# Fitting a nanobody to a helix and loop site on an ABM domain

The site on this ABM domain-containing protein from Comamonadaceae posed a problem of mixed chemistry. Its helices and loops placed valine, leucine and proline among threonines, histidines, glutamates and an arginine. A binder had to cover the nonpolar surface without stripping water from polar groups that it could not pair.

Target sequence: MREALQTLETHTRTEVGCLEFTFFQALSNPDAFVLIETFSSQEALDLHMRLPHTQAFFKAQLVIGVDVESLG

Starting nanobody (VHH): QVQLQESGGGLVQAGGSLRLSCAASGRTDSIMYMAWFRQTPGKEREFVAAIYLSVDSTLYADSVKGRLTISRGNAKNTVSLQMNVLKPDDTAVYYCAALVIEYNRPYRYWGQGTQVTVSS

Structure prediction before any mutation:
């Protein structure tokens, strides 16, 4: 799980329209995560959602059944 | 290893057009995007345009929307930057860049740059 989040974080940060993309793990609940993300435009966010690393992450989540929370 | 070769730079009058080209060679199968950046002396490289090859989608800096167009070239792993209605402010060295994902790691490669000079 943690490795998948790190992979998405690393690849997303290489996108030219990504200004911030960071997962934070709760100290008292290691299964709880928050995503802080900022993209330069709606176009950049829409592109992010279509990119293979984003799609691969969501596909893996559906297979594993793990819940992830994010704040945009 | 990816090597990038730019071409098409030169001198052009304001209002004119140029077409830049960039060919990628080497281990190109894992290129995530190819992009153009530009740089004037004393400043950092500025993003111009990118094309994400796997999804054939583009992204532009606001300063160039409607005037510059990035597209795939005819050859594999080649991209072009069509530059229309050029302004003196577009004068810069234009760099081709490629982002490659290998072994789950990002690598950025740069070409040598090509000078574009827009005069009145």
């Amino acid at each position: 799980m943690r490795e998948a989040l790190q992979t998405l974080e690393t690849h997303t940060r290489t996108e030219v329209g990504c200004l911030e993309f960071t997962f934070f793990q709760a100290l008292s609940n290691p299964d709880a995560f928050v995503l802080i993300e900022t993209f330069s435009s709606q176009e950049a966010l829409d592109l992010h959602m279509r990119l293979p690393h984003t799609q691969a992450f969501f596909k893996a989540q559906l297979v594993i059944g793990v819940d992830v929370e994010s704040l945009g | 290893q990816v090597q990038l070769q730019e071409s098409g730079g030169g001198l052009v009058q304001a209002g004119g057009s140029l077409r830049l080209s960039c060919a990628a060679s080497g281990r190109t199968d894992s290129i995530m995007y190819m992009a153009w950046f530009r740089q004037t002396p004393g400043k950092e490289r500025e993003f111009v345009a990118a094309i994400y090859l796997s999804v054939d989608s583009t992204l532009y800096a606001d300063s160039v929307k409607g005037r510059l167009t990035i597209s795939r070239g005819n050859a594999k792993n080649t991209v072009s930057l069509q530059m229309n209605v050029l302004k003196p402010d577009d004068t810069a060295v234009y760099y081709c860049a490629a982002l490659v994902i290998e072994y789950n790691r990002p690598y950025r490669y740069w070409g040598q740059g090509t000078q574009v000079t827009v005069s009145s």

All structures and outcomes were computed, with a model of the interface standing in for binding measurements. Residues are numbered sequentially along each chain, not by an antibody scheme. Each mutant was made from the current lead, the best design up to that point, and compared with it.

## 1. I101V

The first replacement removed one carbon from I101 in the nanobody's CDR3. The starting design had no reliable placement on the target, so the isoleucine had no assignable partners. Valine was predicted to be tolerated, with essentially no change, and was not carried forward. The mutant's placement was also uncertain, so the comparison said little about this position.

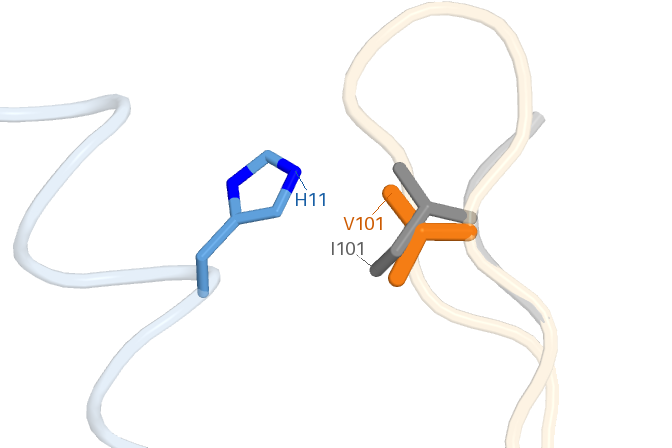
I101V is shown near target H11, with the old side chain in gray, the new one in orange and the target residue in blue. The close-ups each come from a single predicted structure, whose polar contacts are dashed; the discussion ignores those that don't recur across predictions.

## 2. Y52H

In CDR2, Y52, whose partners were likewise undefined, was exchanged for histidine. Predicted affinity was lower, and the starting design remained the current lead. Histidine offers a smaller, more polar ring, but with neither complex convincingly modelled, no particular contact could explain the loss.

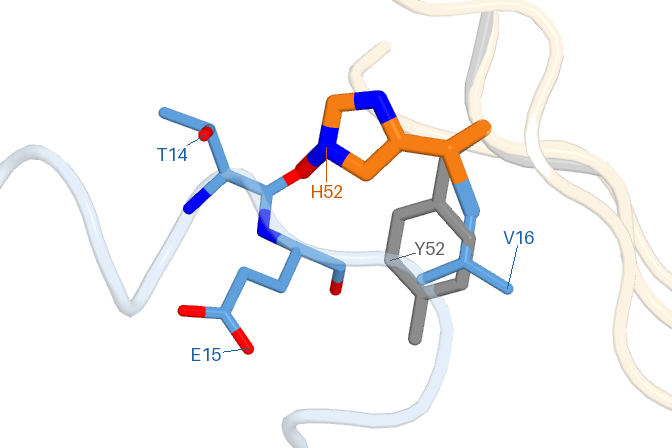
Y52H is shown with target T14, E15 and V16, the old binder superimposed on the new pose.

## 3. S57R/L99A

This mutant lengthened S57 in CDR2 to arginine and shortened L99 in CDR3 to alanine, again at positions without defined contacts. The pair was predicted to be strongly advantageous and became the current lead.

An interpretable interface now appeared. Binder R57 lay against target L47 and R50, despite the like charge of the two arginines, while A99 only grazed target T14. The arginine's hydrocarbon stem may have supplied packing, and removing the leucine may have relieved crowding, but this comparison could not divide the credit.

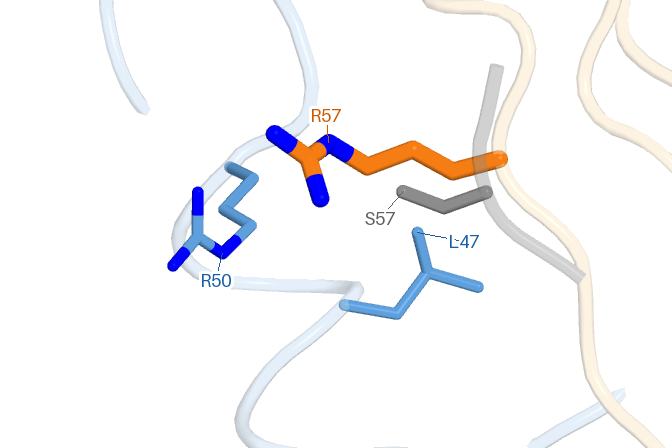
S57R is shown beside target L47 and R50.

## 4. M32H/I101N

Two nonpolar side chains were made polar together. M32 in CDR1 had rested against target H11, T14 and H53, and I101 against target T10, H11 and T14. Predicted affinity was much lower, and both replacements were dropped. The nanobody no longer had a well-defined position. The two original residues had covered the same stretch of helix, and polar groups were probably more costly to bury there, although either replacement could have been responsible.

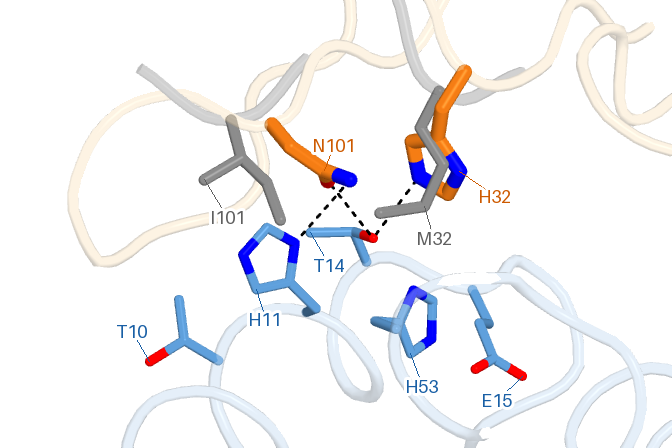
M32H/I101N is shown with target T10, H11, T14, E15 and H53.

## 5. I101V

Valine was tried again at 101, now in a background where the isoleucine contacted target T10, H11 and T14. The replacement was predicted to be advantageous and joined S57R/L99A in the current lead.

V101 kept H11 and T14 and gave up T10. The shorter side chain, still nonpolar and branched at its beta carbon, may have sat more comfortably against the helix. The same replacement had made no difference in mutant 1, which suggested that fine adjustments of shape mattered only once the nanobody had a defined seat.

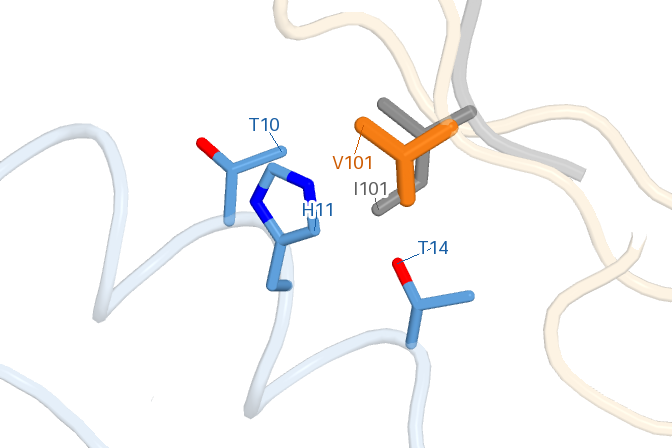
I101V is shown against target T10, H11 and T14.

## 6. M32T/R57S

Threonine replaced M32, which now touched target H11, T14, E15 and H53, while R57, next to target L47 and R50, reverted to serine. The combination was predicted to be severely damaging and was discarded. No dependable binding geometry remained. Two long side chains had been shortened at once, plausibly withdrawing support from two parts of the site, and their separate effects were unresolved.

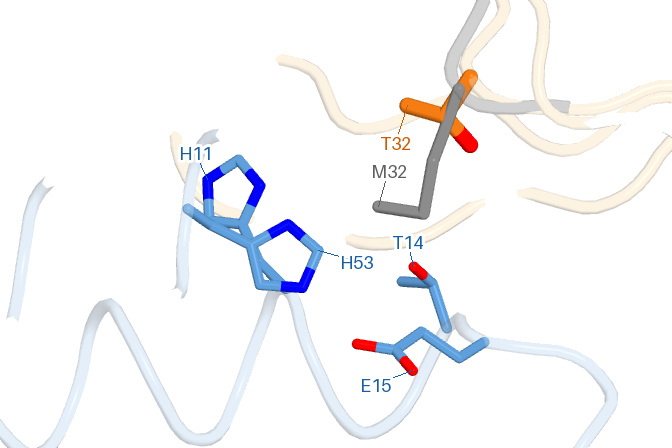
M32T is shown among target H11, T14, E15 and H53.

## 7. Y33M

Y33 in CDR1 had hydrogen-bonded to the backbone of target T14 and leaned on E15 and V16 in the following loop. With methionine in its place, predicted affinity was far lower, so the current lead stood.

M33 made only glancing contact with T14, and its side chain could not donate the hydrogen bond. Its neighbours shifted too: binder M32 lost target H53, Y52 lost V16 and V101 lost T14. New contacts from binder A99, V101 and P106 to target T14, T10 and R13, respectively, did not compensate. The ring and its hydrogen bond seemed to help hold the whole interface in register.

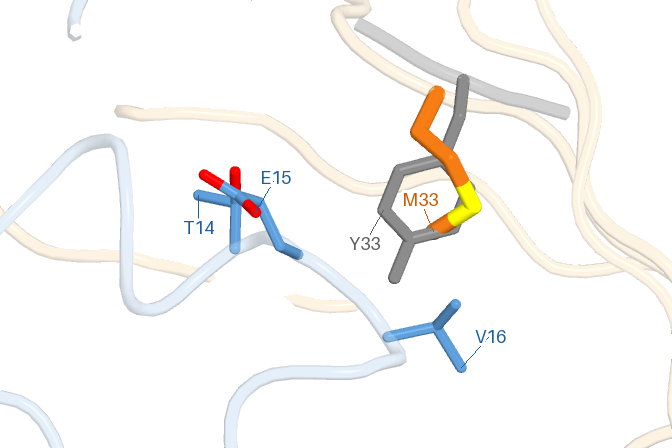
Y33M is shown with target T14, E15 and V16.

## 8. Y33W

The same tyrosine, with its bond to the target T14 backbone and its contacts with E15 and V16, was next changed to tryptophan. Predicted affinity was higher, and Y33W was added to the current lead.

W33 preserved the backbone hydrogen bond and the contact with V16, though not that with E15. An indole carries an NH donor on a broad, rigid face, so it could probably satisfy the backbone carbonyl while covering the valine more effectively than tyrosine had.

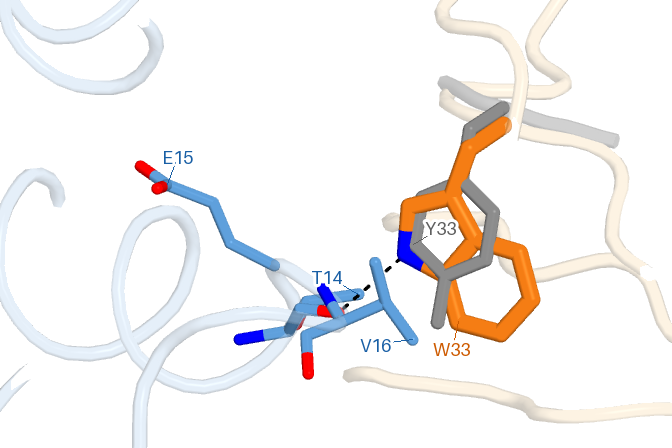
Y33W is shown next to target T14, E15 and V16.

## 9. R57G

Glycine removed the side chain of R57, which had lain along target L47 and R50. This was predicted to be highly damaging, and arginine was retained. G57 scarcely reached either residue, and binder M32 lost its contact with target H53. Removing a positive charge near R50 might have seemed helpful, but the packing of the long side chain apparently outweighed any repulsion. Glycine may also have loosened the CDR2 backbone.

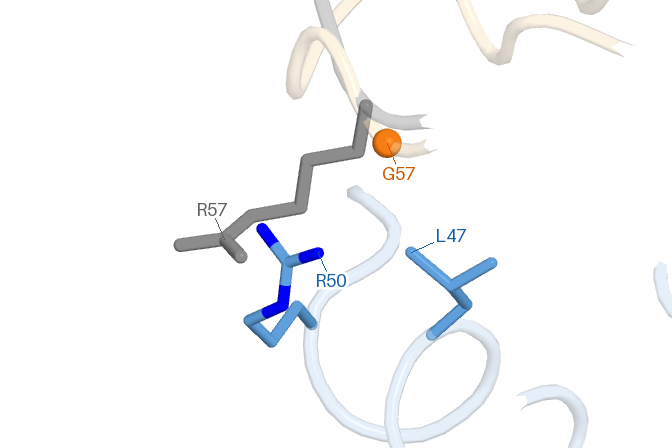
R57G is shown beside target L47 and R50.

## 10. R105I

R105 in CDR3, which only brushed target T10, became isoleucine. The replacement was predicted to be tolerated, without a clear gain, and the current lead was unchanged. I105 had no persistent contact with the target. That both charge and shape could change to so little effect was consistent with a position at the margin of the interface.

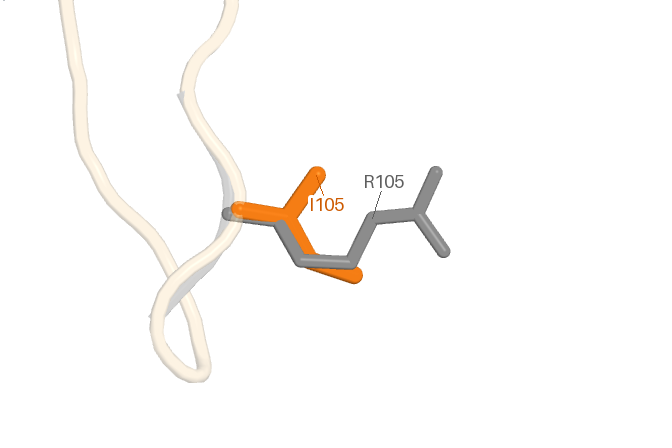
R105I is shown with no target residue near enough to be drawn.

## 11. W33H

Histidine replaced W33, which had bonded to the target T14 backbone and covered V16. The mutant had much lower predicted affinity and was set aside.

H33 touched E15 and V16 but lacked the hydrogen bond. Binder Y52 lost its packing against those same two residues, while binder A50 and L59 picked up V16 and N104 met target R13. Aromatic character alone was evidently insufficient. Histidine can donate a hydrogen bond, but its small ring probably could not reach the backbone as tyrosine and tryptophan had.

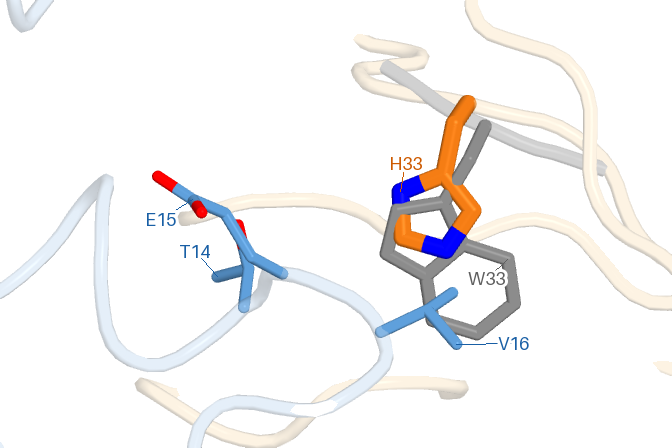
W33H is shown with target T14, E15 and V16.

## 12. N104S/R108S

Two CDR3 residues became serine: N104, which had skimmed target Q6, T7, T10 and H11, and R108, which had just reached T14. Together the replacements were predicted to be very damaging, and neither was kept.

S104 retained a faint contact with T10, S108 had no lasting partner, and binder M32 lost target E15. These small changes did not account for so large an effect. One or both residues may have supported the conformation of CDR3.

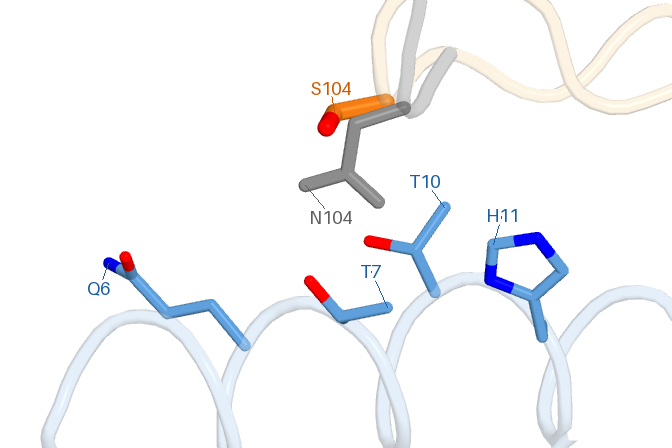
N104S is shown near target Q6, T7, T10 and H11.

## 13. R57S

The reversion to serine was now made alone, removing the arginine that met target L47 and R50. Predicted affinity was lower, and R57 stayed. S57 made only marginal contact with the pair, and binder M32 again lost target E15.

This isolated a contribution from the arginine introduced in mutant 3, although the value of L99A remained unknown. Serine cost less than glycine had, as might be expected if both lacked reach but serine better restrained the backbone.

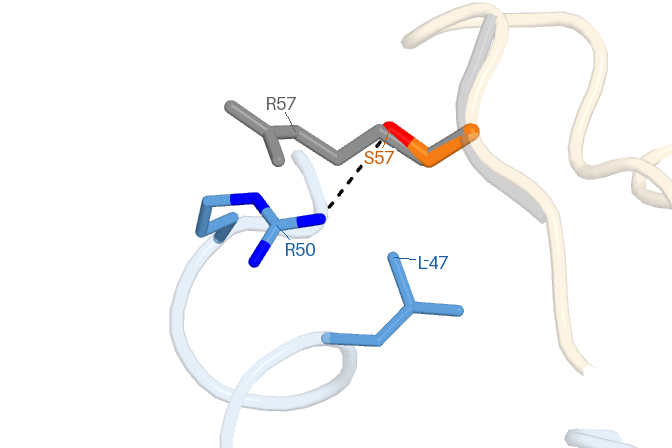
R57S is shown with target L47 and R50.

## 14. Y52S/N104T

Serine replaced Y52, which had contacted target E15, V16, L47 and L51 and hydrogen-bonded to the V16 backbone. Threonine also replaced N104, lightly in touch with target Q6, T7, T10 and H11. The mutant was predicted to be severely damaging to binding and was rejected. Its position on the target became uncertain. Loss of the tyrosine was the more obvious explanation, but N104 had also changed in mutant 12 and could not be dismissed.

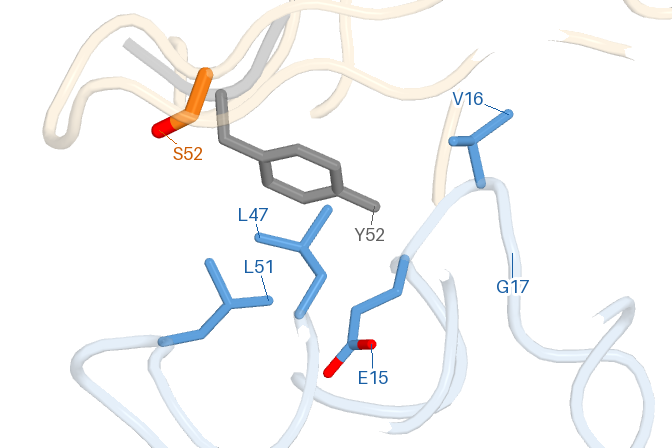
Y52S is shown with target E15, V16, G17, L47 and L51, the mutant superimposed on the earlier design's pose.

## 15. Y52V/A99N

Here Y52, spanning target E15, V16, L47 and L51, became valine, and A99, at the edge of target T14, became asparagine. Predicted affinity fell steeply, leaving the current lead in place. The modelled complex was too uncertain for contacts to be assigned. Valine kept nonpolar character without tyrosine's length or hydroxyl, and asparagine added polar bulk where there may have been little room. Either could have contributed.

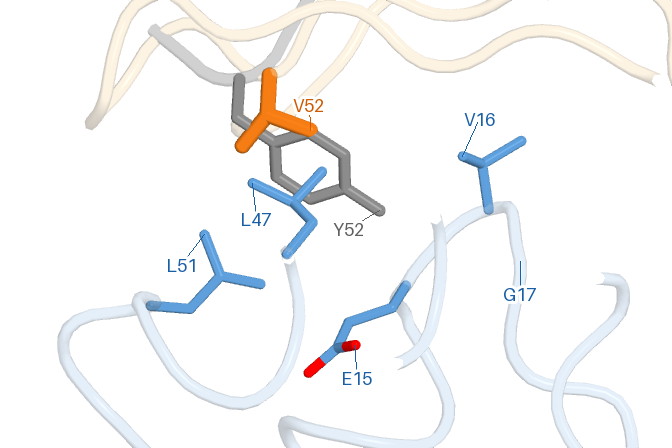
Y52V is shown among target E15, V16, G17, L47 and L51.

## 16. A50P

A50, at the start of CDR2 and only lightly in contact with target V16, was replaced by proline. The change was predicted to be highly damaging, and alanine was kept. The nanobody lost its defined placement, which so minor a contact could hardly explain. Proline lacks a backbone NH and restricts the chain's geometry, so it may have distorted the strand leading to binder Y52.

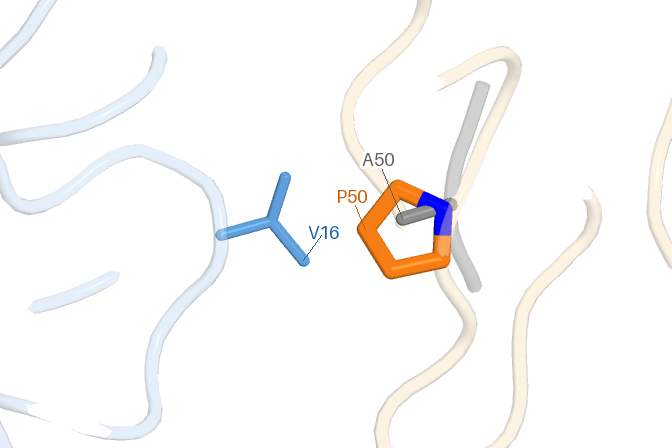
A50P is shown next to target V16.

## 17. V101L

Leucine replaced V101, which had sat against target H11 and T14. Predicted affinity was lower, and valine remained. L101 held H11 but lost T14, which binder P106 now contacted, and binder M32 lost target E15. Valine had thus outperformed both isoleucine and leucine in the seated nanobody, suggesting that compact shape mattered more here than extra hydrocarbon.

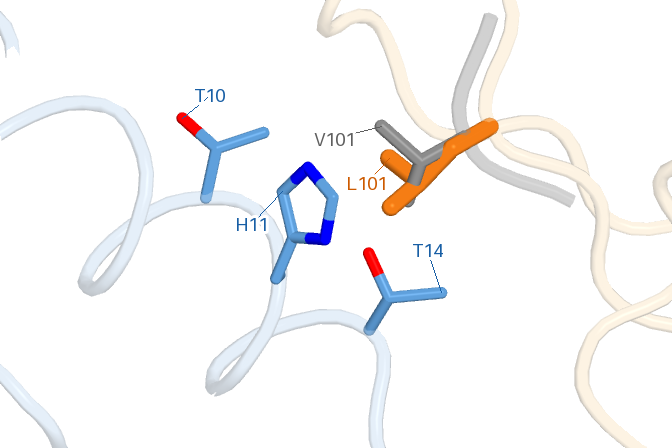
V101L is shown against target T10, H11 and T14.

## 18. Y52Q

Glutamine alone replaced Y52, with its hydrogen bond to the target V16 backbone and its contacts with E15, V16, L47 and L51. The replacement was predicted to be strongly damaging and was not adopted. No trustworthy arrangement of the complex emerged. A flexible amide can form hydrogen bonds, but it probably could not stand in for a large ring bridging the loop and the two leucines. This agreed with the losses in every other mutant that had altered Y52.

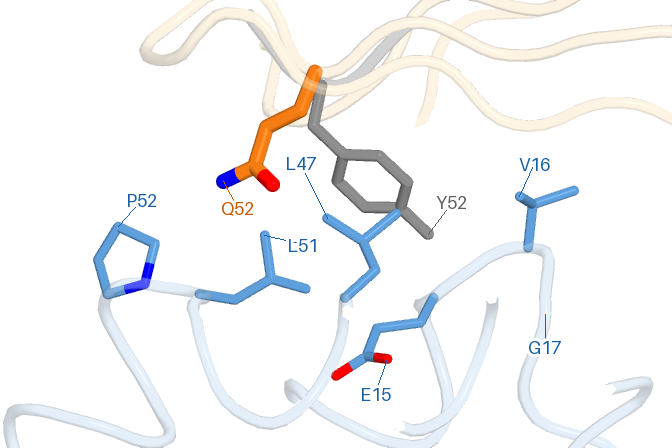
Y52Q is shown with target E15, V16, G17, L47, L51 and P52, the mutant superimposed on the earlier design's pose.

## The best design and what the target favored

The best design was mutant 8, carrying Y33W/S57R/L99A/I101V. Its predicted binding was far better than that of the start, although confidence in the modelled interface was only moderate.

Final sequence: QVQLQESGGGLVQAGGSLRLSCAASGRTDSIMWMAWFRQTPGKEREFVAAIYLSVDRTLYADSVKGRLTISRGNAKNTVSLQMNVLKPDDTAVYYCAAAVVEYNRPYRYWGQGTQVTVSS

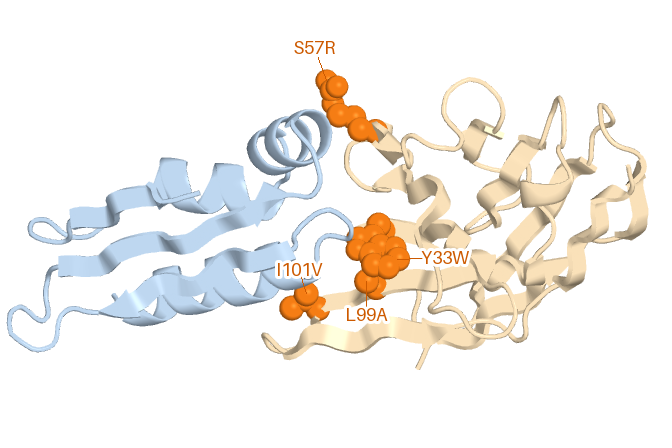
The final complex is shown with the target in pale blue, the binder in pale orange and the side chains that differ from the start as orange spheres.

The predictions favored two large aromatic residues that combined packing with hydrogen bonds to the target backbone. At binder position 33, tryptophan, or less effectively tyrosine, bonded to T14, and at position 52, tyrosine bonded to V16. Both rings contacted target V16, as did framework F37 and F47. Farther out, binder V55 met target P52, L59 met E43 and A44, and K65 formed a salt bridge with E43. F37, F47 and these outer positions were never varied, so their preferences remained untested.

Around the aromatic core, the predictions favored a compact valine at 101 against target H11 and T14, and a long arginine at 57 across target L47 and R50, even beside a like charge. Methionine at 32 and alanine at 99 belonged to the best arrangement, but were changed only in paired replacements. Position 105 tolerated isoleucine. The changes to avoid were smaller side chains at 33 or 52, short ones at 57, extra bulk at 101, proline at 50, and the joint replacement of N104 and R108 by serine, however slight their contacts appeared.